Client: Which surface does the binder cover on this Pseudomonas metal-binding protein?

The target sequence is: MSAVKKALGVAPRLSSCHTAMINGKFVEGHVPAEQIIAMSKRDDLLGIAVHGMPAGSPGMEVNGKHDAYRVIGLSKAGADQVIAVYPGN

The starting design, a 90-residue minibinder, is: DDNDNDLIKVYWDIDGEEIELRISKDGEVEISSPKKVEKFKEPKSEEVKEGVIEFLAALNNNGISFSSSDIFNIISQLKIFLKVYKKLKQ

Consultant: It covers an exposed strand and the largely hydrophobic patch beside it. The binder's first strand forms backbone hydrogen bonds with target T19, M21 and N23. Its second helix lies across target A20, V27, A33, I36 and I37, reaching H18, P58 and G59. All structures and outcomes here are computational predictions of that interface, not measurements.

Client: What happens in the first trial, with L7R and L88I?

Consultant: Predicted affinity is about the same, so the starting design remains the current lead. On the binder's first strand, arginine keeps the backbone bond to target N23 but gives up leucine's packing against I22 and N23. On the second helix, residue 88 trades target S40 for I22.

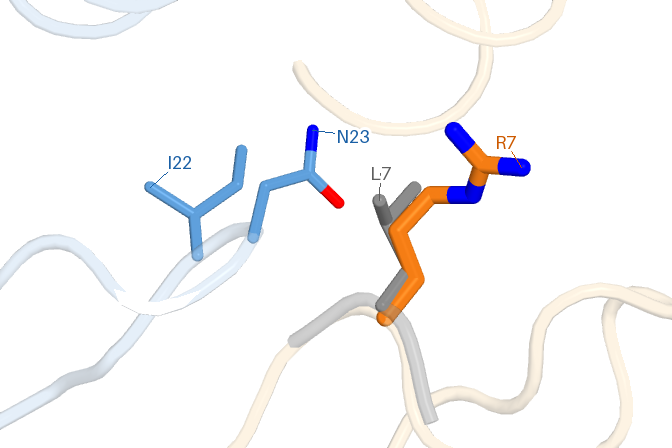
L7R beside target I22 and N23, with the old side chain gray, the new one orange and target residues blue. Here and below, any dashes link polar atoms that lie close in one sampled model; the text follows the consensus of the predictions, so the two can differ.

Client: What about L7F with N73H?

Consultant: This scores level with the current lead and is not kept. Phenylalanine reproduces leucine's contacts with target I22 and N23. Histidine settles against target H30 and M60, where asparagine only grazed the surface, but the added contact brings no evident net gain.

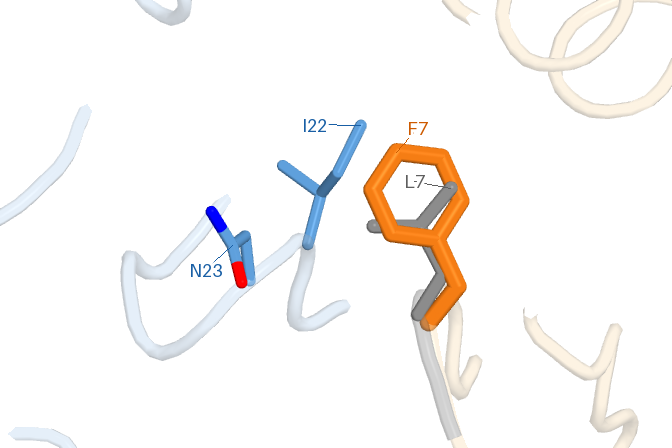
L7F with target I22 and N23.

Client: And L7E, D13H, S76R and L88P?

Consultant: Predicted affinity is far lower, and the binder cannot be placed reliably. Previously, L7 met target I22 and N23, D13 met M1, S76 brushed G59 and L88 met S40. Proline may disrupt the second helix, since it lacks a backbone hydrogen-bond donor, but no substitution is isolated.

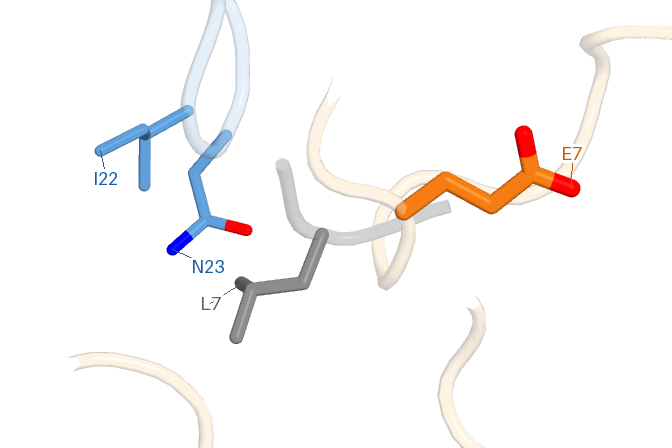
L7E near target I22 and N23.

Client: How do I8R and K87Y fare?

Consultant: They score far below the current lead. Tyrosine preserves lysine's contact with target I37. Arginine, however, loses isoleucine's packing against target I22 and only skims M21. Although binder F81 picks up I22, placing a charge at a hydrophobic strand contact is the likelier cost.

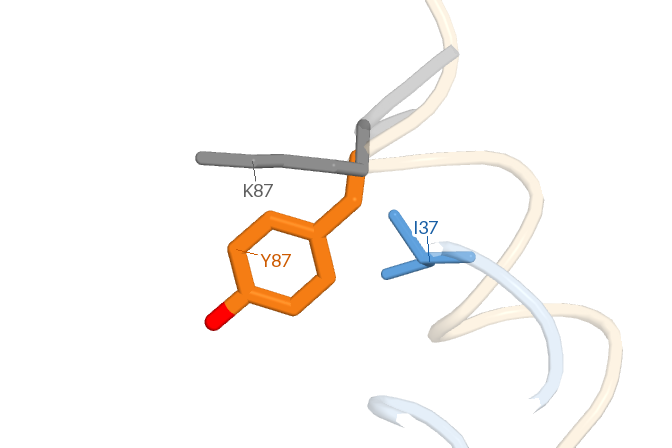
K87Y beside target I37.

Client: What comes of N73L, Q77E, F81W and V84W?

Consultant: Predicted affinity is much lower, with no dependable binding arrangement. All four sit on the second helix, where Q77 hydrogen-bonded to target H18, and F81 and V84 covered the patch around target I36. Two tryptophans may be too bulky there, though the other substitutions could contribute.

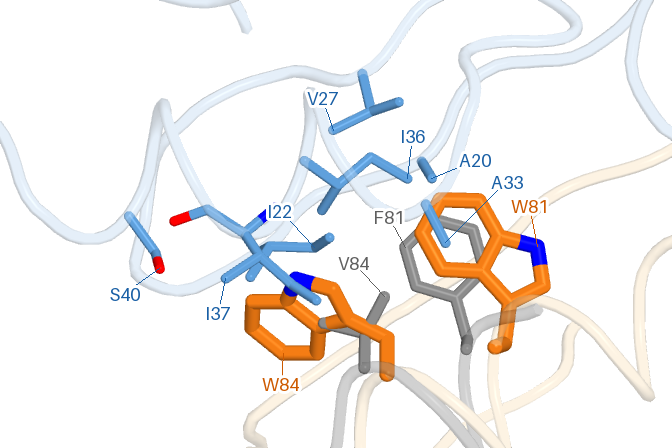
F81W and V84W among target A20, V27, A33, I36 and I37.

Client: What about V10I, Y11W, N73E and K87R?

Consultant: Predicted affinity is higher, and all four carry forward into the current lead. On the first strand, tryptophan keeps tyrosine's contacts with target M1 and V4 and its backbone bond to T19, while adding packing against target L8, T19, A20 and M21. Glutamate turns a marginal helix contact into hydrogen bonds with target H18 and H30. I10 still meets target A20, and R87 still meets I37.

The larger ring covering nonpolar surface and the carboxylate pairing with histidines are plausible sources of the gain, but this trial cannot divide the credit.

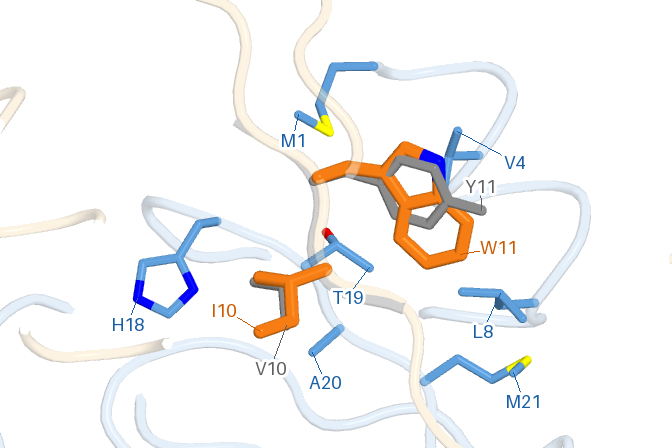
Y11W and V10I with target M1, V4, L8, T19, A20 and M21.

Client: What do P34S and K44T do?

Consultant: The pair scores above the current lead, and both are kept. These binder loop positions make no consistent contact with the target before or after, so contacts do not explain the gain. An effect on the binder's own conformation is possible.

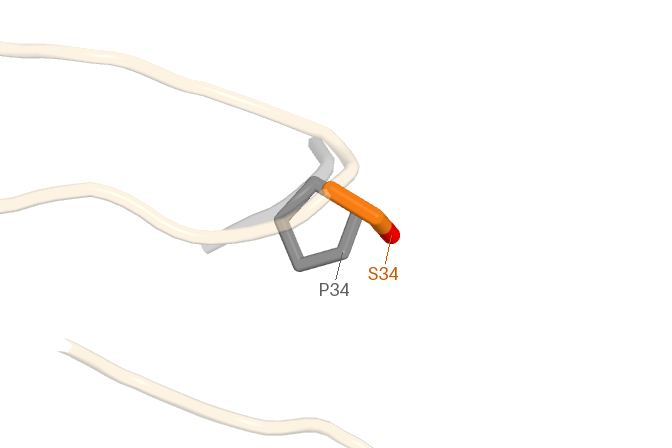
P34S, with no target residue close enough to show.

Client: And L7V with E18K?

Consultant: Predicted affinity is far lower. Valine retains the backbone bond to target N23 but loses the packing against it. Binder residue 18, on the second strand, goes from brushing target M1 and V4 to brushing only M1. The charge reversal might matter, but these small contact changes hardly explain so large a drop.

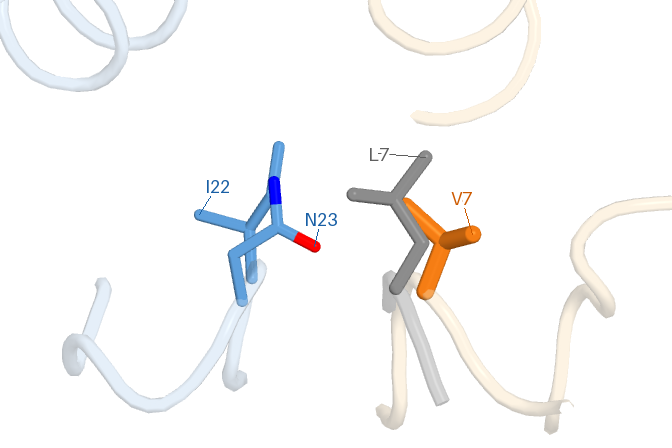
L7V next to target I22 and N23.

Client: How about W12M, D13M, F72Y and V84F?

Consultant: That design scores far below the current lead, and its placement is uncertain. In the lead, W12 hydrogen-bonds to target H18, D13 meets M1, F72 rests on G59, and V84 fits among A33, I36 and I37. As with tryptophan earlier, an aromatic at 84 may crowd that site, though neither is tested alone.

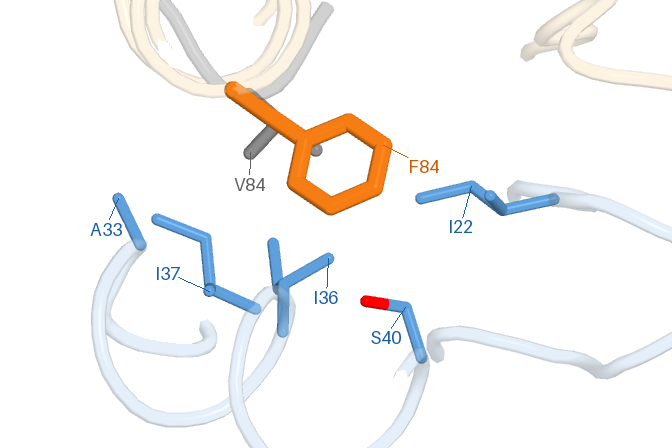
V84F amid target I22, A33, I36, I37 and S40.

Client: What follows from I10V, W11L, K25H and E73T?

Consultant: Lower predicted affinity. Leucine holds target M1, V4 and the backbone bond to T19, but lacks tryptophan's reach to target L8, A20 and M21. Threonine touches target H30 without glutamate's hydrogen bond. Binder positions 10 and 25 keep their contacts, which supports the inference that W11, E73 or both are useful.

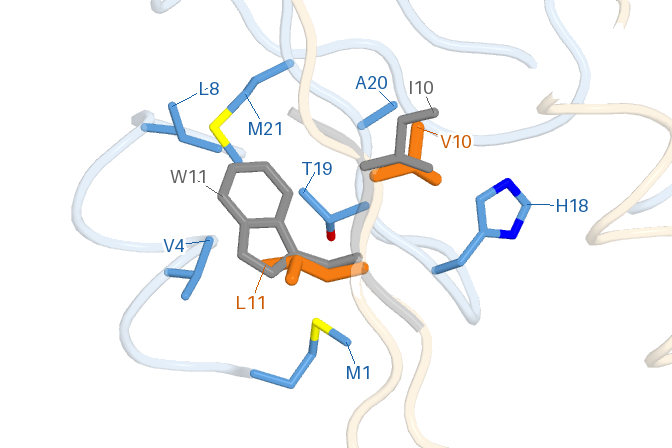
W11L and I10V with target M1, V4, L8, T19, A20 and M21.

Client: What about D6E, F72H, I80Y and F81L?

Consultant: These score well below the current lead, a large drop. Tyrosine adds hydrogen bonds to the backbone of target V31 and A33. Yet leucine abandons F81's contacts with target A20, V27 and I36, and histidine loses G59. Binder Q77 switches its bond from target H18 to H30, while loop residue 6 stays peripheral. The new hydrogen bonds apparently cannot repay the lost aromatic packing.

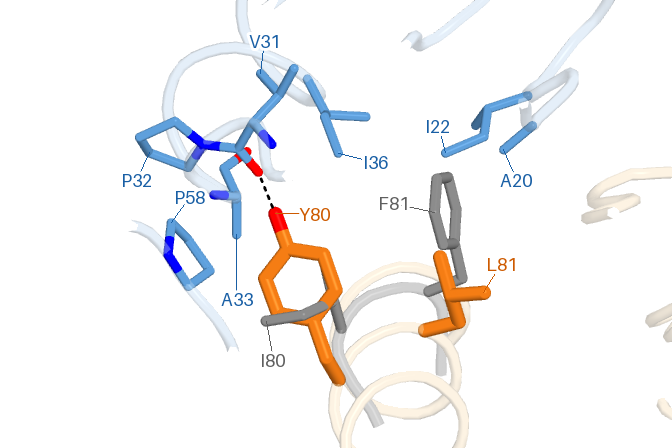
I80Y and F81L near target A20, I22, V31, A33, I36 and P58.

Client: And K9L, F72N, Q77M and I80M?

Consultant: Predicted affinity is much lower. Residue 9 keeps its hold on target M21, but asparagine at 72 loses G59. M77 lies against target H18 and P58 without glutamine's hydrogen bond, and M80 exchanges P58 for I36. Glycine leaves backbone exposed for a flat ring to cover, so removing F72 may hurt, as may losing the bond to histidine.

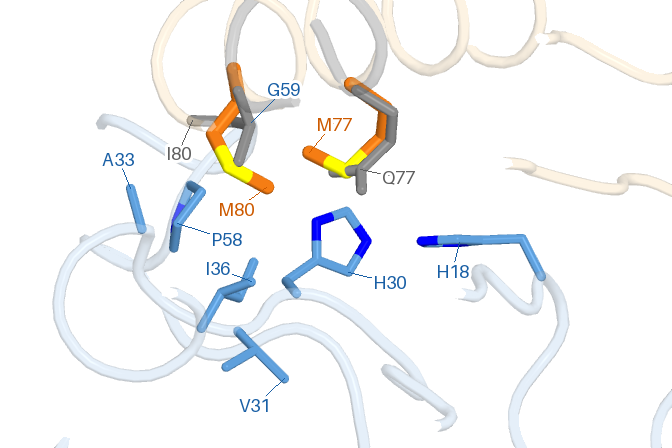
Q77M and I80M with target H18, A33, I36 and P58.

Client: How does the trial with K9L, F72A, F81L and K83F turn out?

Consultant: It scores far below the current lead, and the binder shifts. Alanine loses target G59, L81 reaches A20 and I22 but not V27 or I36, and F83 leans on A33. The strand pairing changes too: binder I8 takes over the backbone bond to target M21, L9 moves to H18, and L7 releases N23. The two original phenylalanines may help hold the binder in register.

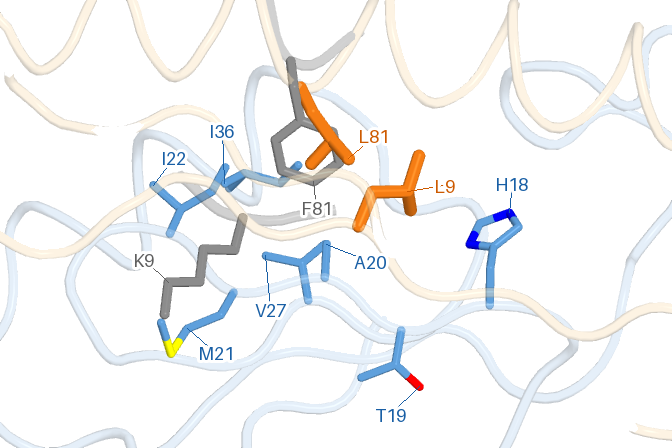
F81L and K9L beside target H18, A20, M21, I22, V27 and I36.

Client: What about K83R and V84A?

Consultant: Predicted affinity is lower. Residue 83 only grazes target A33 either way, whereas alanine reduces valine's snug fit against A33, I36 and I37 to glancing contacts with I22, I36 and I37. Taken with the aromatic variants, this suggests that position 84 suits a medium-sized hydrophobic side chain.

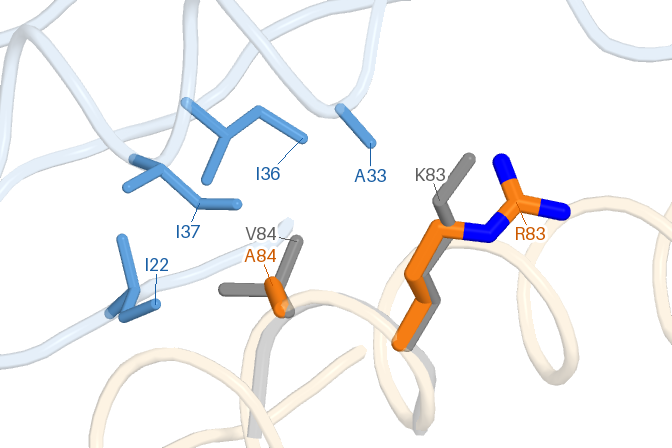
V84A and K83R with target I22, A33, I36 and I37.

Client: And E18D, F72L, I80A and L88A?

Consultant: The result is far below the current lead. L72 loses target G59, A80 keeps A33 but loses P58, and A88 loses I22, which L88 contacts in the lead. Binder D18 drops its faint contacts too. Binder S76 gains a hydrogen bond to the target G59 backbone, but trimming the helix's hydrophobic face probably costs more.

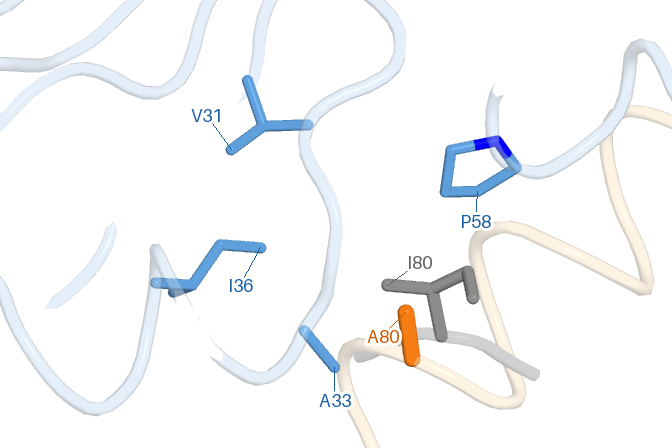
I80A near target V31, A33, I36 and P58.

Client: What happens with I80L and F81H?

Consultant: They score below the current lead. Leucine preserves the contacts with target A33 and P58, while histidine leaves A20, V27 and I36 for I22. That points toward F81H, whose smaller, more polar ring seems poorly matched to this hydrophobic patch.

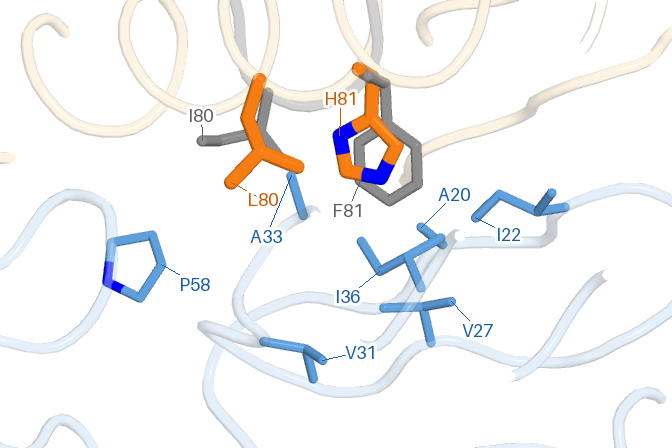
I80L and F81H among target A20, I22, V27, A33, I36 and P58.

Client: How about L7A, K9I, E73N and I80L?

Consultant: Here predicted affinity is lower. I9 and L80 retain the earlier contacts, and asparagine still hydrogen-bonds to target H30. The visible loss is at binder position 7, where alanine gives up both packing and the backbone bond with target N23. That end of the strand may loosen, and losing the charge at 73 could also count.

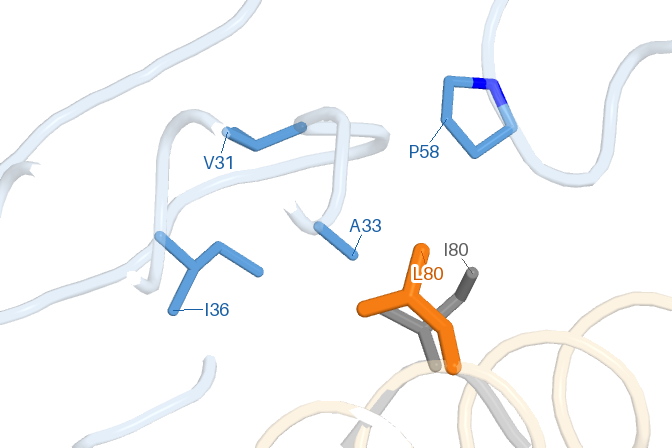
I80L with target V31, A33, I36 and P58.

Client: What do I19V and K49R do?

Consultant: The design scores below the current lead. These positions, on the binder's second strand and first helix, have no lasting target contact in either form. Binder L7 loses its packing against target N23, so the effect may be indirect, but the contacts offer no clear cause.

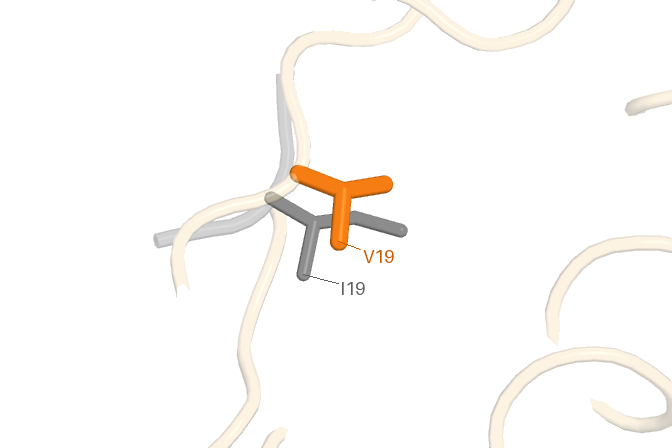
I19V, with no target residue near enough to draw.

Client: And D13N, K25T, E73L and Q77L?

Consultant: Predicted affinity is far lower. Leucine side chains cannot hydrogen-bond, so the bonds from 73 to target H30 and from 77 to H18 disappear, although L77 still touches H18. N13 loosens from target M1, and both T25 and L7 lose N23. The histidines appear to prefer polar partners, though the strand losses may share the blame.

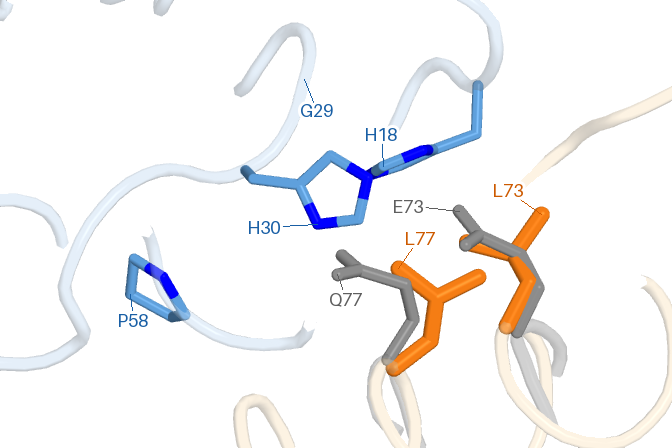
Q77L and E73L beside target H18, G29, H30 and P58.

Client: Which design is best overall?

Consultant: The one carrying V10I, Y11W, P34S, K44T, N73E and K87R. It scores far above the starting design, and its interface is predicted with confidence.

Its sequence is: DDNDNDLIKIWWDIDGEEIELRISKDGEVEISSSKKVEKFKEPTSEEVKEGVIEFLAALNNNGISFSSSDIFEIISQLKIFLKVYKRLKQ

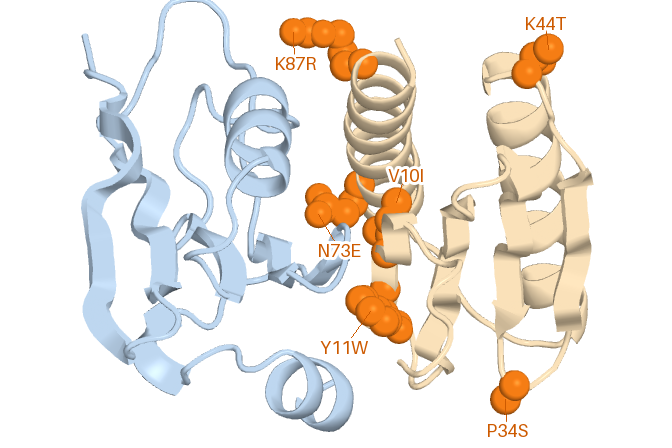
The final complex, with the target pale blue, the binder pale orange and side chains that differ from the start as orange spheres.

Client: So what does this target want from a binder?

Consultant: Since substitutions come in groups, preferences at single positions are inferences. The predictions favor a strand whose positions 7, 9 and 11 pair with the backbone of target N23, M21 and T19. They also favor hydrophobic I8 against target I22, and a broad aromatic, W11, reaching target M1, V4 and L8. Position 7 accepts leucine, phenylalanine or arginine, whereas designs with alanine, valine or glutamate there score lower.

On the helix, they favor phenylalanine at 72 over target G59 and at 81 against A20, V27 and I36, with medium aliphatic side chains at 80 and 84 around target A33. Positions 73 and 77 suit hydrogen-bonding partners for target H30 and H18, here glutamate and glutamine.

The predictions argue against a charge at 8, aromatics or alanine at 84, replacing either phenylalanine, nonpolar residues at 73 and 77, and proline in the helix. Positions away from the interface also deserve attention, since they move predicted affinity in both directions.